How can a small protein grip a surface where a few nonpolar side chains lie among charges, polar groups and exposed backbone? This site on bacterial 5-hydroxyisourate hydrolase poses that problem to a 69-residue minibinder. Every gain, loss or lack of effect described here, like every structure, is computed rather than measured.

Target sequence: MATLTSHTLNGTDGTHAGEIPVTLTNLTTSTVTFTAQMDEGGRLSENIDAKDIDPDAMYELVFDTAGYWAARNMPAAVTQIALRFAMTDPEGAYHMPVILNPNSYSMWTSR

Starting binder: SIEITLNPENFDDRSELYQMAAHRILNLLQEFGKGEEIRFEFKNVESEEEEREIREKLQQILEEARKQQ

Co-folded model of the target and the binder:
Amino acid sequence: MATLTSHTLNGTDGTHAGEIPVTLTNLTTSTVTFTAQMDEGGRLSENIDAKDIDPDAMYELVFDTAGYWAARNMPAAVTQIALRFAMTDPEGAYHMPVILNPNSYSMWTSR
Amino acid sequence: SIEITLNPENFDDRSELYQMAAHRILNLLQEFGKGEEIRFEFKNVESEEEEREIREKLQQILEEARKQQ
């Protein structure tokens, strides 16, 4: 079983960025693996059965950030953030944190 | 000067806090210029030792950000 986690943070004030819709897609097969929403604290934790992971596939995690900025009356040039990565270990832990601003973002990961 | 307020309670660990600091420093230097003075304020830091460790790291991050531009 793999675990996919994330934390979205608001880069304008250093707080959480909650309730952002996210979708994980297997781009190789064009199938959705899950849809979810970041919680109030900006956190995501999804378990994926190892048998449902293709270690050779390209996955894409999309954060639909436009609504977050619109609710705050902040014009934003960045309206989605799409992270493409592989899950080569079907039993791995994958963490995809993002700091978001209306016109920029920072992402990092560690194994 | 521009003030950055950091609250460790908003972050999962120290690494995440430092990533936020770097992110905010770089955006502010881009917007207001590399010579802009940046001051750090903290909420919910429990000891002077912890605050000192954080300040030292933030100063390193700031100095590195100023060099790269």

In a binder loop, N10 hydrogen-bonds to the backbone of target G14, F11 rests on target L9, and D12 forms a salt bridge with target R43. The binder's first helix supplies the other contacts, through E16, Q19, M20, H23, R24 and N27. Mutations are always in the binder, and each variant is built from and compared with the running best, initially this design.

What does N10→V + D12→N + E16→R + R24→F do? It scores far below the running best, and the binder cannot be placed reliably. The mutations remove the charge paired with target R43, reverse the charge beside target H7 and replace polar groups near target G14 and D13, so several losses may contribute.

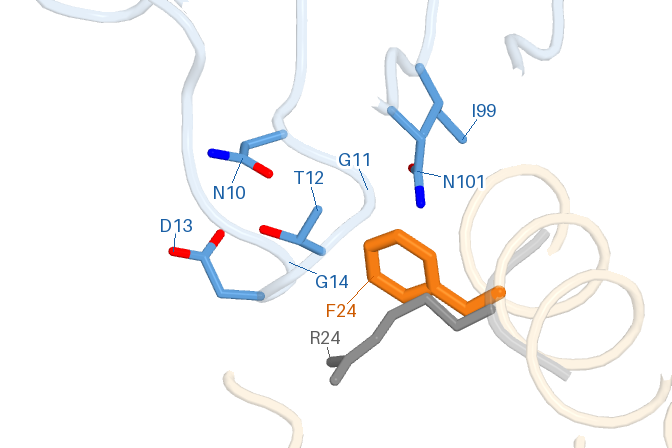
R24→F is overlaid on the earlier pose near target T12 and D13, with the old side chain gray, the new one orange and target residues blue. Each close-up shows one of several predicted models, with close polar atoms joined by dashes; the text counts only contacts that most of the models share.

How does D12→E + M20→L fare? Predicted binding is much weaker, with no dependable pose. Glutamate keeps the charge facing target R43 but reaches farther, while leucine puts a branch where flexible methionine fits against target L9, G11, G14 and I99. Shape may therefore matter even when chemical class is preserved.

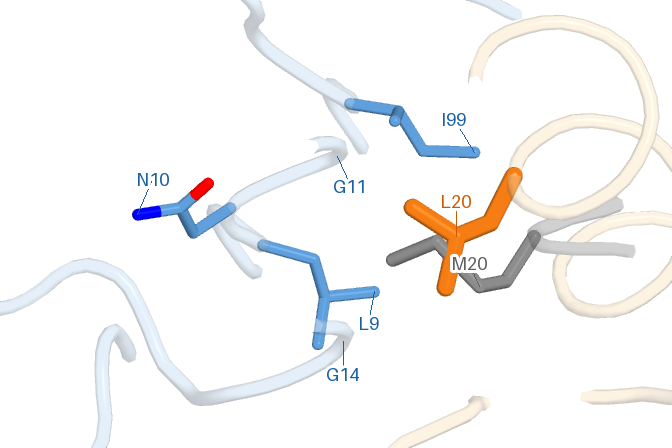
M20→L is shown with target L9, G11, G14 and I99.

What follows from F11→H + D12→N + R24→E + N27→D? The set is computed to be highly unfavorable. Its placement is uncertain, but it makes the contact with target L9 more polar and neutralizes the partner of target R43. The new acids, replacing neighbors of target D13 and S104, could also be repelled by that aspartate.

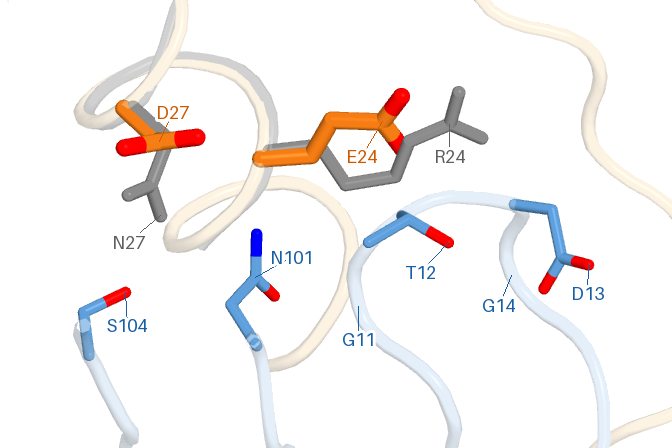
R24→E and N27→D are overlaid on the earlier pose near target D13, N101 and S104.

What about M20→A + H23→Y? This variant is expected to be a much weaker binder, and its position is unresolved. Alanine probably leaves a gap over target L9 and I99, while tyrosine may not reproduce histidine's hydrogen bonds to target N101 and S106.

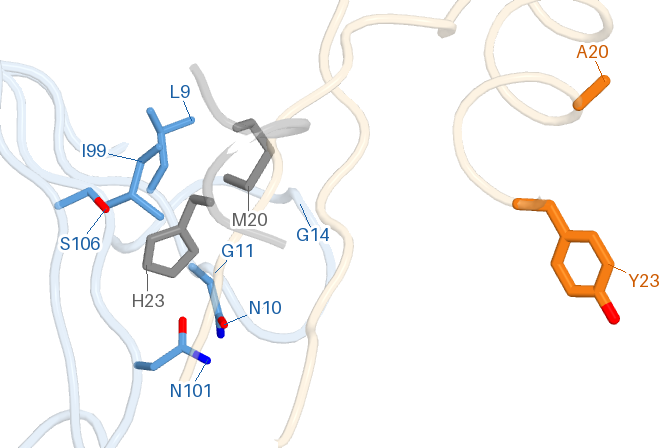
H23→Y and M20→A are laid onto the earlier pose beside target L9, I99, N101 and S106.

Where does N10→T + E16→M + M20→W + N27→T land? It scores far below the running best, without a credible pose. Methionine gives up the carboxylate that bonds to target H7, and tryptophan may crowd target G11 and G14. The threonines might also fall short of the asparagines' partners, target G14 and S104.

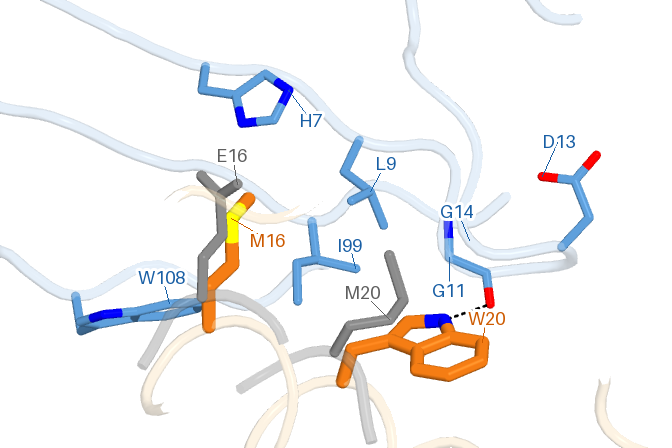
M20→W and E16→M appear with target H7, L9, I99 and W108.

What is the effect of S15→E + Q19→H? The pair is predicted to be helpful and is carried forward. Binder S15 has no stable contact, whereas E15 grazes target W108, and H19 takes over glutamine's packing against the same tryptophan. An imidazole may suit that flat indole ring, though neither mutation is tested alone. The gain comes despite binder E16 losing contact with target L9 and binder N27 losing its bond to target S104.

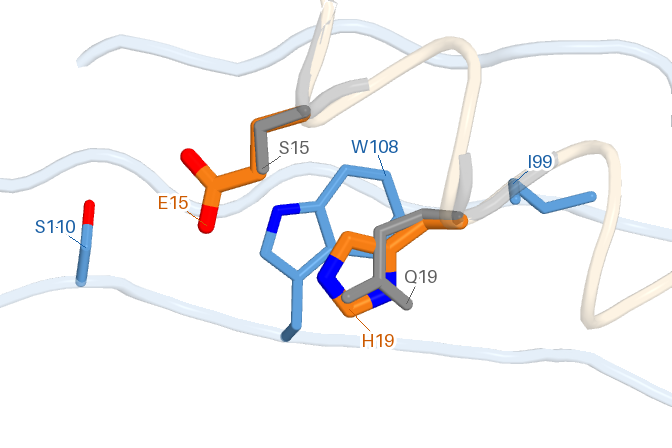
Q19→H and S15→E are shown with target I99, W108 and S110.

How does H19→M + R24→E compare? Predicted binding is much weaker, and no clear arrangement emerges. The binder loses its ring against target W108 and places an acid where arginine meets target D13. Poorer packing or charge repulsion could be responsible.

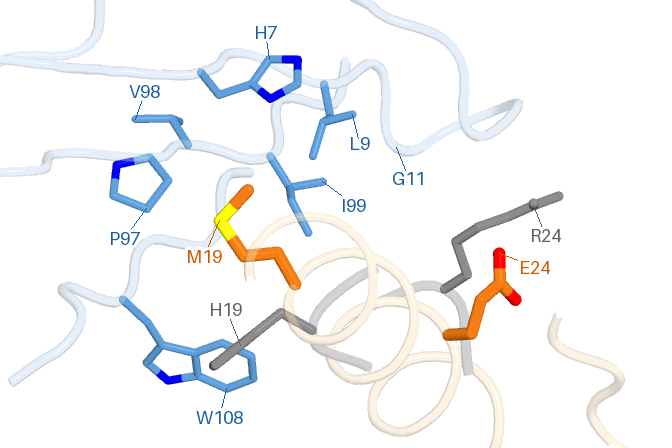
H19→M and R24→E appear in a view including target G11, I99 and W108.

What happens with N10→H + E16→Q? The variant scores far below the running best. Binder H10 keeps the backbone bond to target G14 and adds packing on target T15, while Q16 retains target H7 and W108 and regains L9. Binder R24 and N27 even gain hydrogen bonds, to target T12 and S104 respectively. These contacts do not explain the result, although the lost charge at position 16 might.

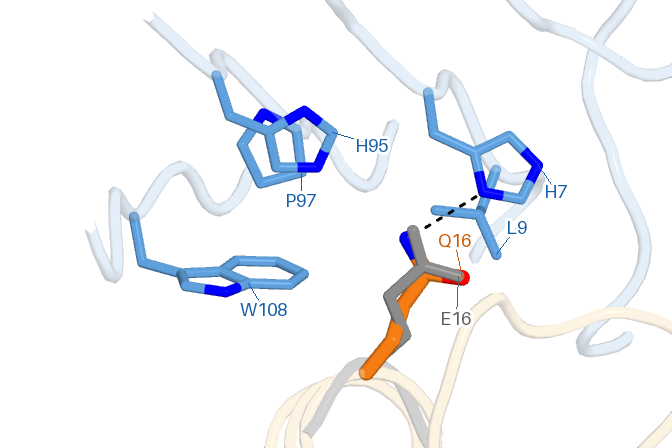
E16→Q is shown among target H7, L9, H95 and W108.

How is E9→T + N10→L + D12→K + H23→Y judged? It is predicted to be very harmful and yields no trustworthy pose. Binder E9 only brushes target H16, so the other mutations seem likelier causes. Leucine's side chain cannot hydrogen-bond to target G14, lysine brings a like charge toward target R43, and tyrosine needs more room near target N101.

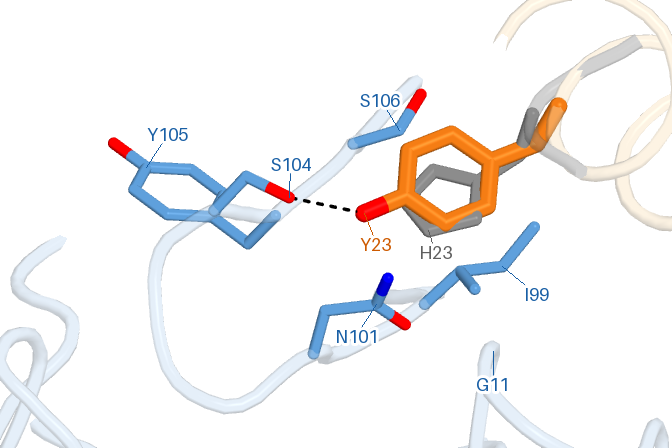
H23→Y appears beside target I99, N101, Y105 and S106.

What comes of M20→I + R24→Y? A much weaker binder is expected, with its placement left unsettled. Isoleucine branches close to the backbone and may not follow methionine's path between target L9 and I99. Tyrosine, meanwhile, removes the positive charge next to target D13.

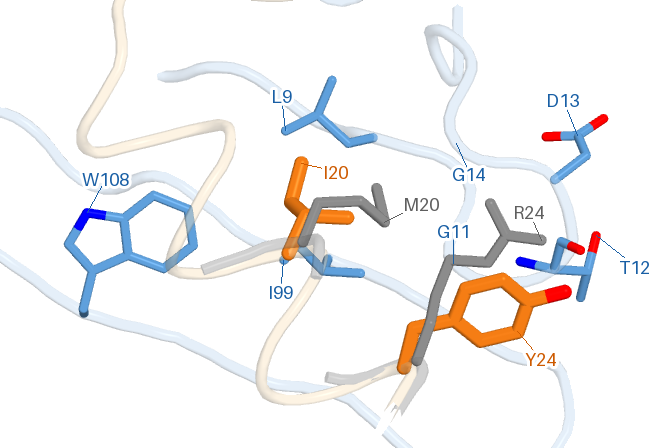
M20→I and R24→Y are overlaid on the earlier pose near target L9, D13 and I99.

How does D12→R + E16→Q + H19→Q + R24→F turn out? The combination is computed to be strongly unfavorable. No reliable complex is available to inspect, but arginine would confront target R43 with its own charge. The side chains meeting target H7, W108 and D13 change too, so the cause cannot be isolated.

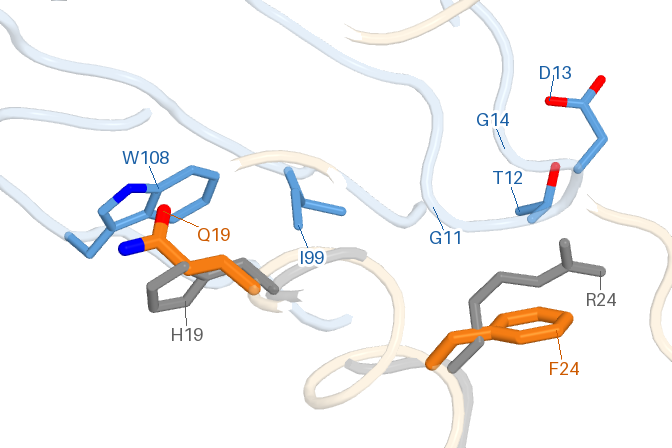
R24→F and H19→Q are laid onto the earlier pose with target D13, I99 and W108.

And E15→T + R24→H? It scores far below the running best, and its docking is uncertain. Threonine replaces a light contact with target W108 and is generally less suited to a helix than glutamate. Histidine is shorter than arginine and mostly neutral, so it may complement target D13 poorly.

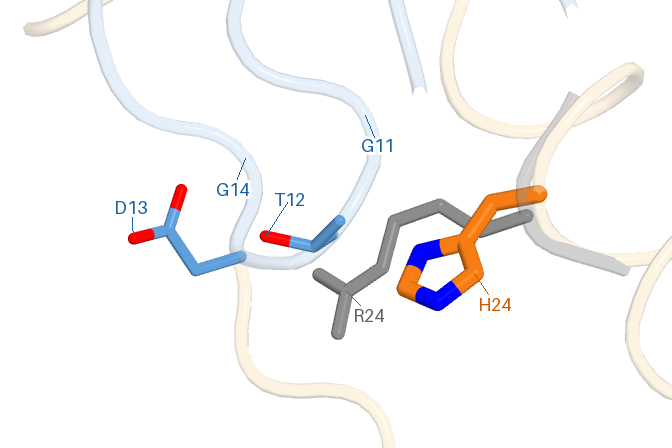
R24→H is overlaid on the earlier pose beside target G11, T12, D13 and G14.

What does N10→Y + D13→S + H23→N + Q60→E do? Predicted binding is stronger, and this variant becomes the running best. Binder Y10 trades the hydrogen bond to target G14 for packing against target T15 and H16. The smaller N23 gives up target Y105 and S106, keeps its contacts with target I99 and N101, and bonds to the backbone of target G11.

Elsewhere, binder D12 and N27 gain hydrogen bonds to target H7 and N101 respectively, and binder E16 again meets target L9. Binder positions 13 and 60 have no persistent contact before or after. A broad ring at 10 and a compact amide at 23 may seat the binder better, but the credit belongs to the whole set.

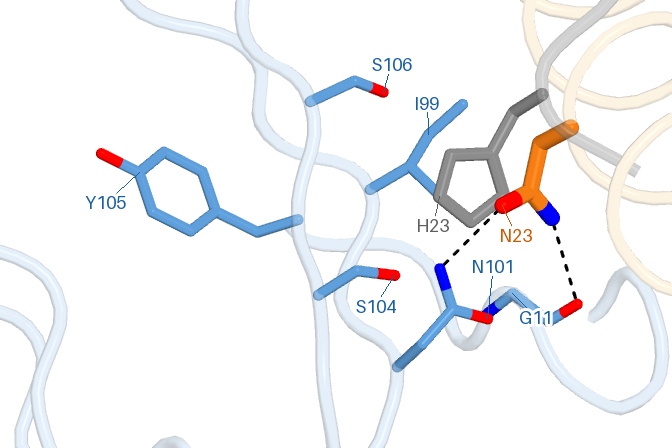
H23→N is shown with target G11, I99, N101 and S106.

Where does F11→H + E15→A + E16→M + N27→R stand? It is predicted to be very harmful, leaving no convincing pose. The mutations replace the hydrogen-bond partners of target H7 and N101, put a more polar ring by target L9, and trim a side chain that skims target W108 and S110. Any of these could contribute.

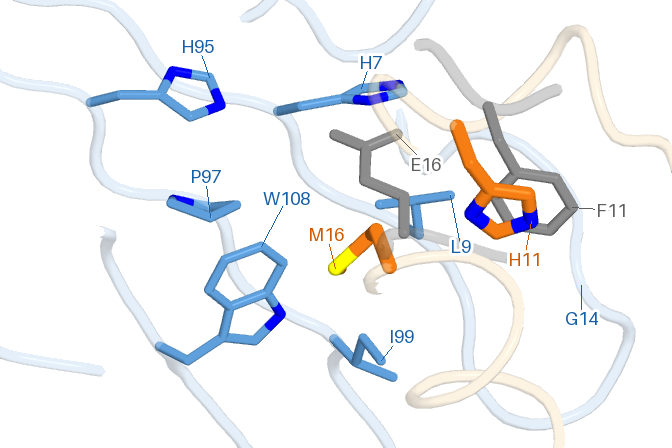
E16→M and F11→H appear with target H7, L9 and W108.

What results from D12→Q + E16→I + R24→S + N27→Y? Predicted binding is far weaker, and the geometry is undetermined. Both acids that bond to target H7 disappear, along with the charge for target R43. Serine may also be too short to reach target T12 and D13, and tyrosine too bulky beside target N101.

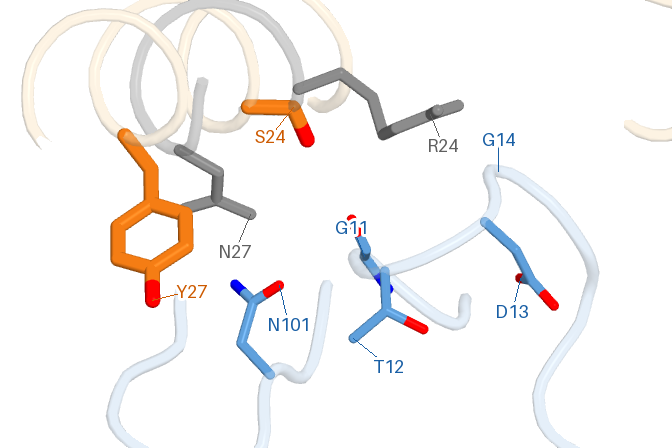
N27→Y and R24→S are laid onto the earlier pose near target T12, D13 and N101.

How does D12→E + R24→Y perform? The pair is computed to be highly unfavorable, with no secure placement. A longer acid may misalign with target H7 and R43, while tyrosine lacks arginine's charge near target D13. Each mutation also occurs in an earlier low-scoring variant, but never alone.

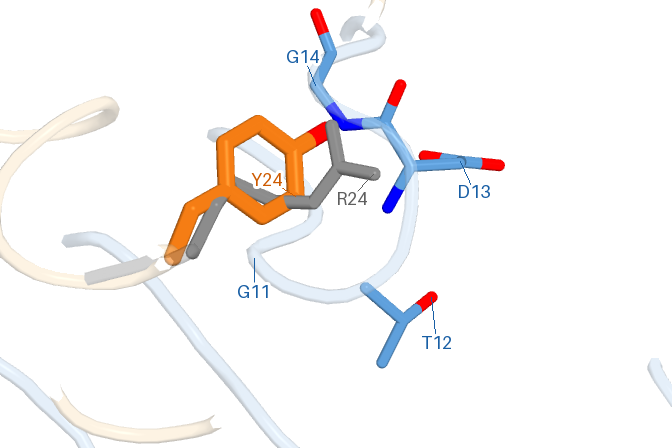
R24→Y is shown beside target G11, T12, D13 and G14.

What about F11→Y + D12→I? It scores below the running best. Binder Y11 stays against target L9 and adds a hydrogen bond to the backbone of target G14. Binder I12 still touches target R43, but loses the salt bridge and the bond to target H7. Those losses plausibly outweigh the new bond, although a defined pose survives without the aspartate.

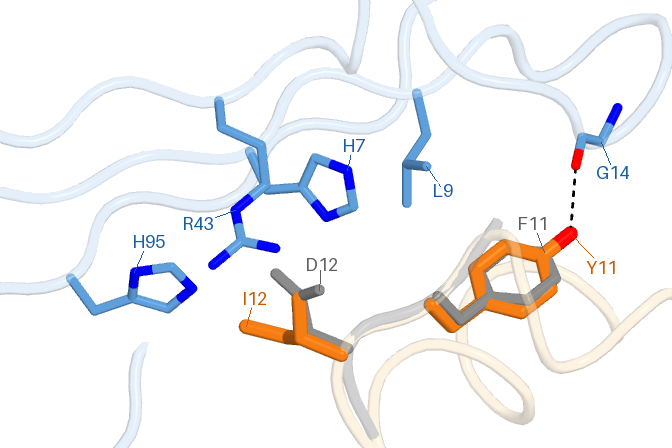
F11→Y and D12→I appear with target H7, L9, G14 and R43.

What is the outcome of E15→R + E16→K? This variant is expected to be a much weaker binder and cannot be positioned with confidence. Two negative charges turn positive near target W108, and lysine cannot accept a hydrogen bond from target H7 as glutamate can. This suggests that acids suit this end of the helix better.

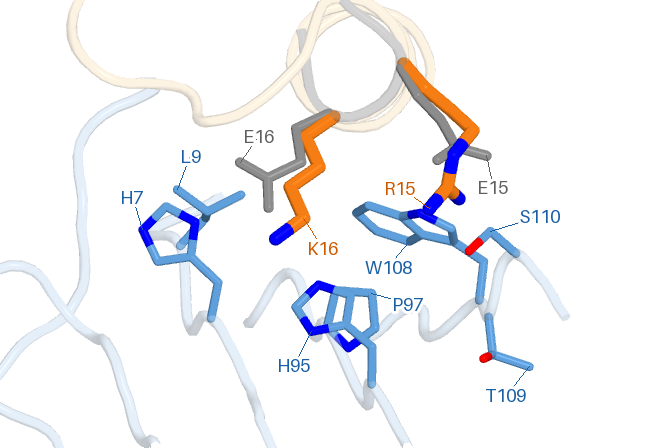
E16→K and E15→R are overlaid on the earlier pose near target H7, W108 and S110.

How does L28→A + Q59→E fare? It scores above the running best, and both mutations are kept. Neither position 28 in the first helix nor position 59 in the second holds a lasting target contact, before or after. The contacts thus leave the gain unexplained, though an indirect effect on helix packing or overall charge is possible.

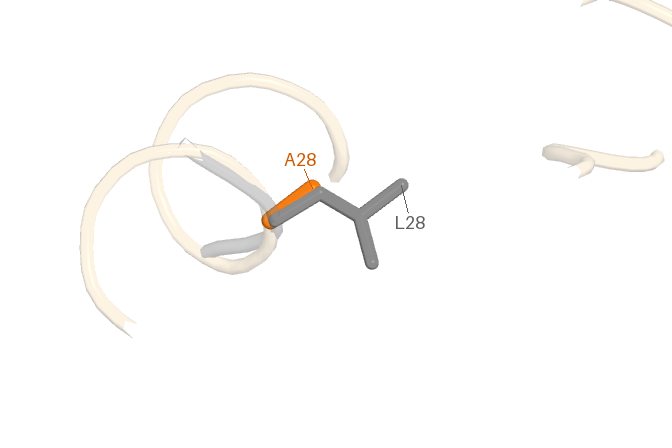
L28→A is shown with no target residue close enough to draw.

The overall best design carries S15→E + Q19→H, then N10→Y + D13→S + H23→N + Q60→E, then L28→A + Q59→E. It scores far above the starting binder, and its interface is predicted with confidence.

Final binder: SIEITLNPEYFDSREELYHMAANRILNALQEFGKGEEIRFEFKNVESEEEEREIREKLEEILEEARKQQ

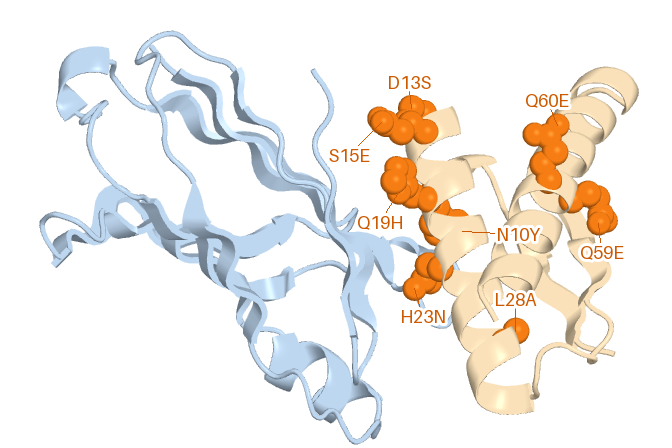
The final complex shows the target in pale blue and the binder in pale orange, with side chains that differ from the start as orange spheres.

The predictions favor a nonpolar center, with flexible methionine at binder position 20 lying across target L9, G11, G14 and I99. Around it they favor rings: binder F11 on target L9, Y10 on target T15 and H16, and H19 on target W108.

They also favor closely matched polar partners. Binder D12 offers a short acid to target R43, E16 bonds to target H7 while lying against L9 and W108, and R24 sits by target D13. In the final model, binder E15 bonds to target S110, and the small amides N23 and N27 each bond to both target N101 and the backbone of target G11.

Because every variant combines mutations, these preferences remain inferences. On that evidence, the predictions favor avoiding neutral or positive residues at binder positions 12 and 16, a longer acid at 12, replacement of the arginine at 24, tyrosine at 23, and small, branched or bulky substitutes for the methionine at 20.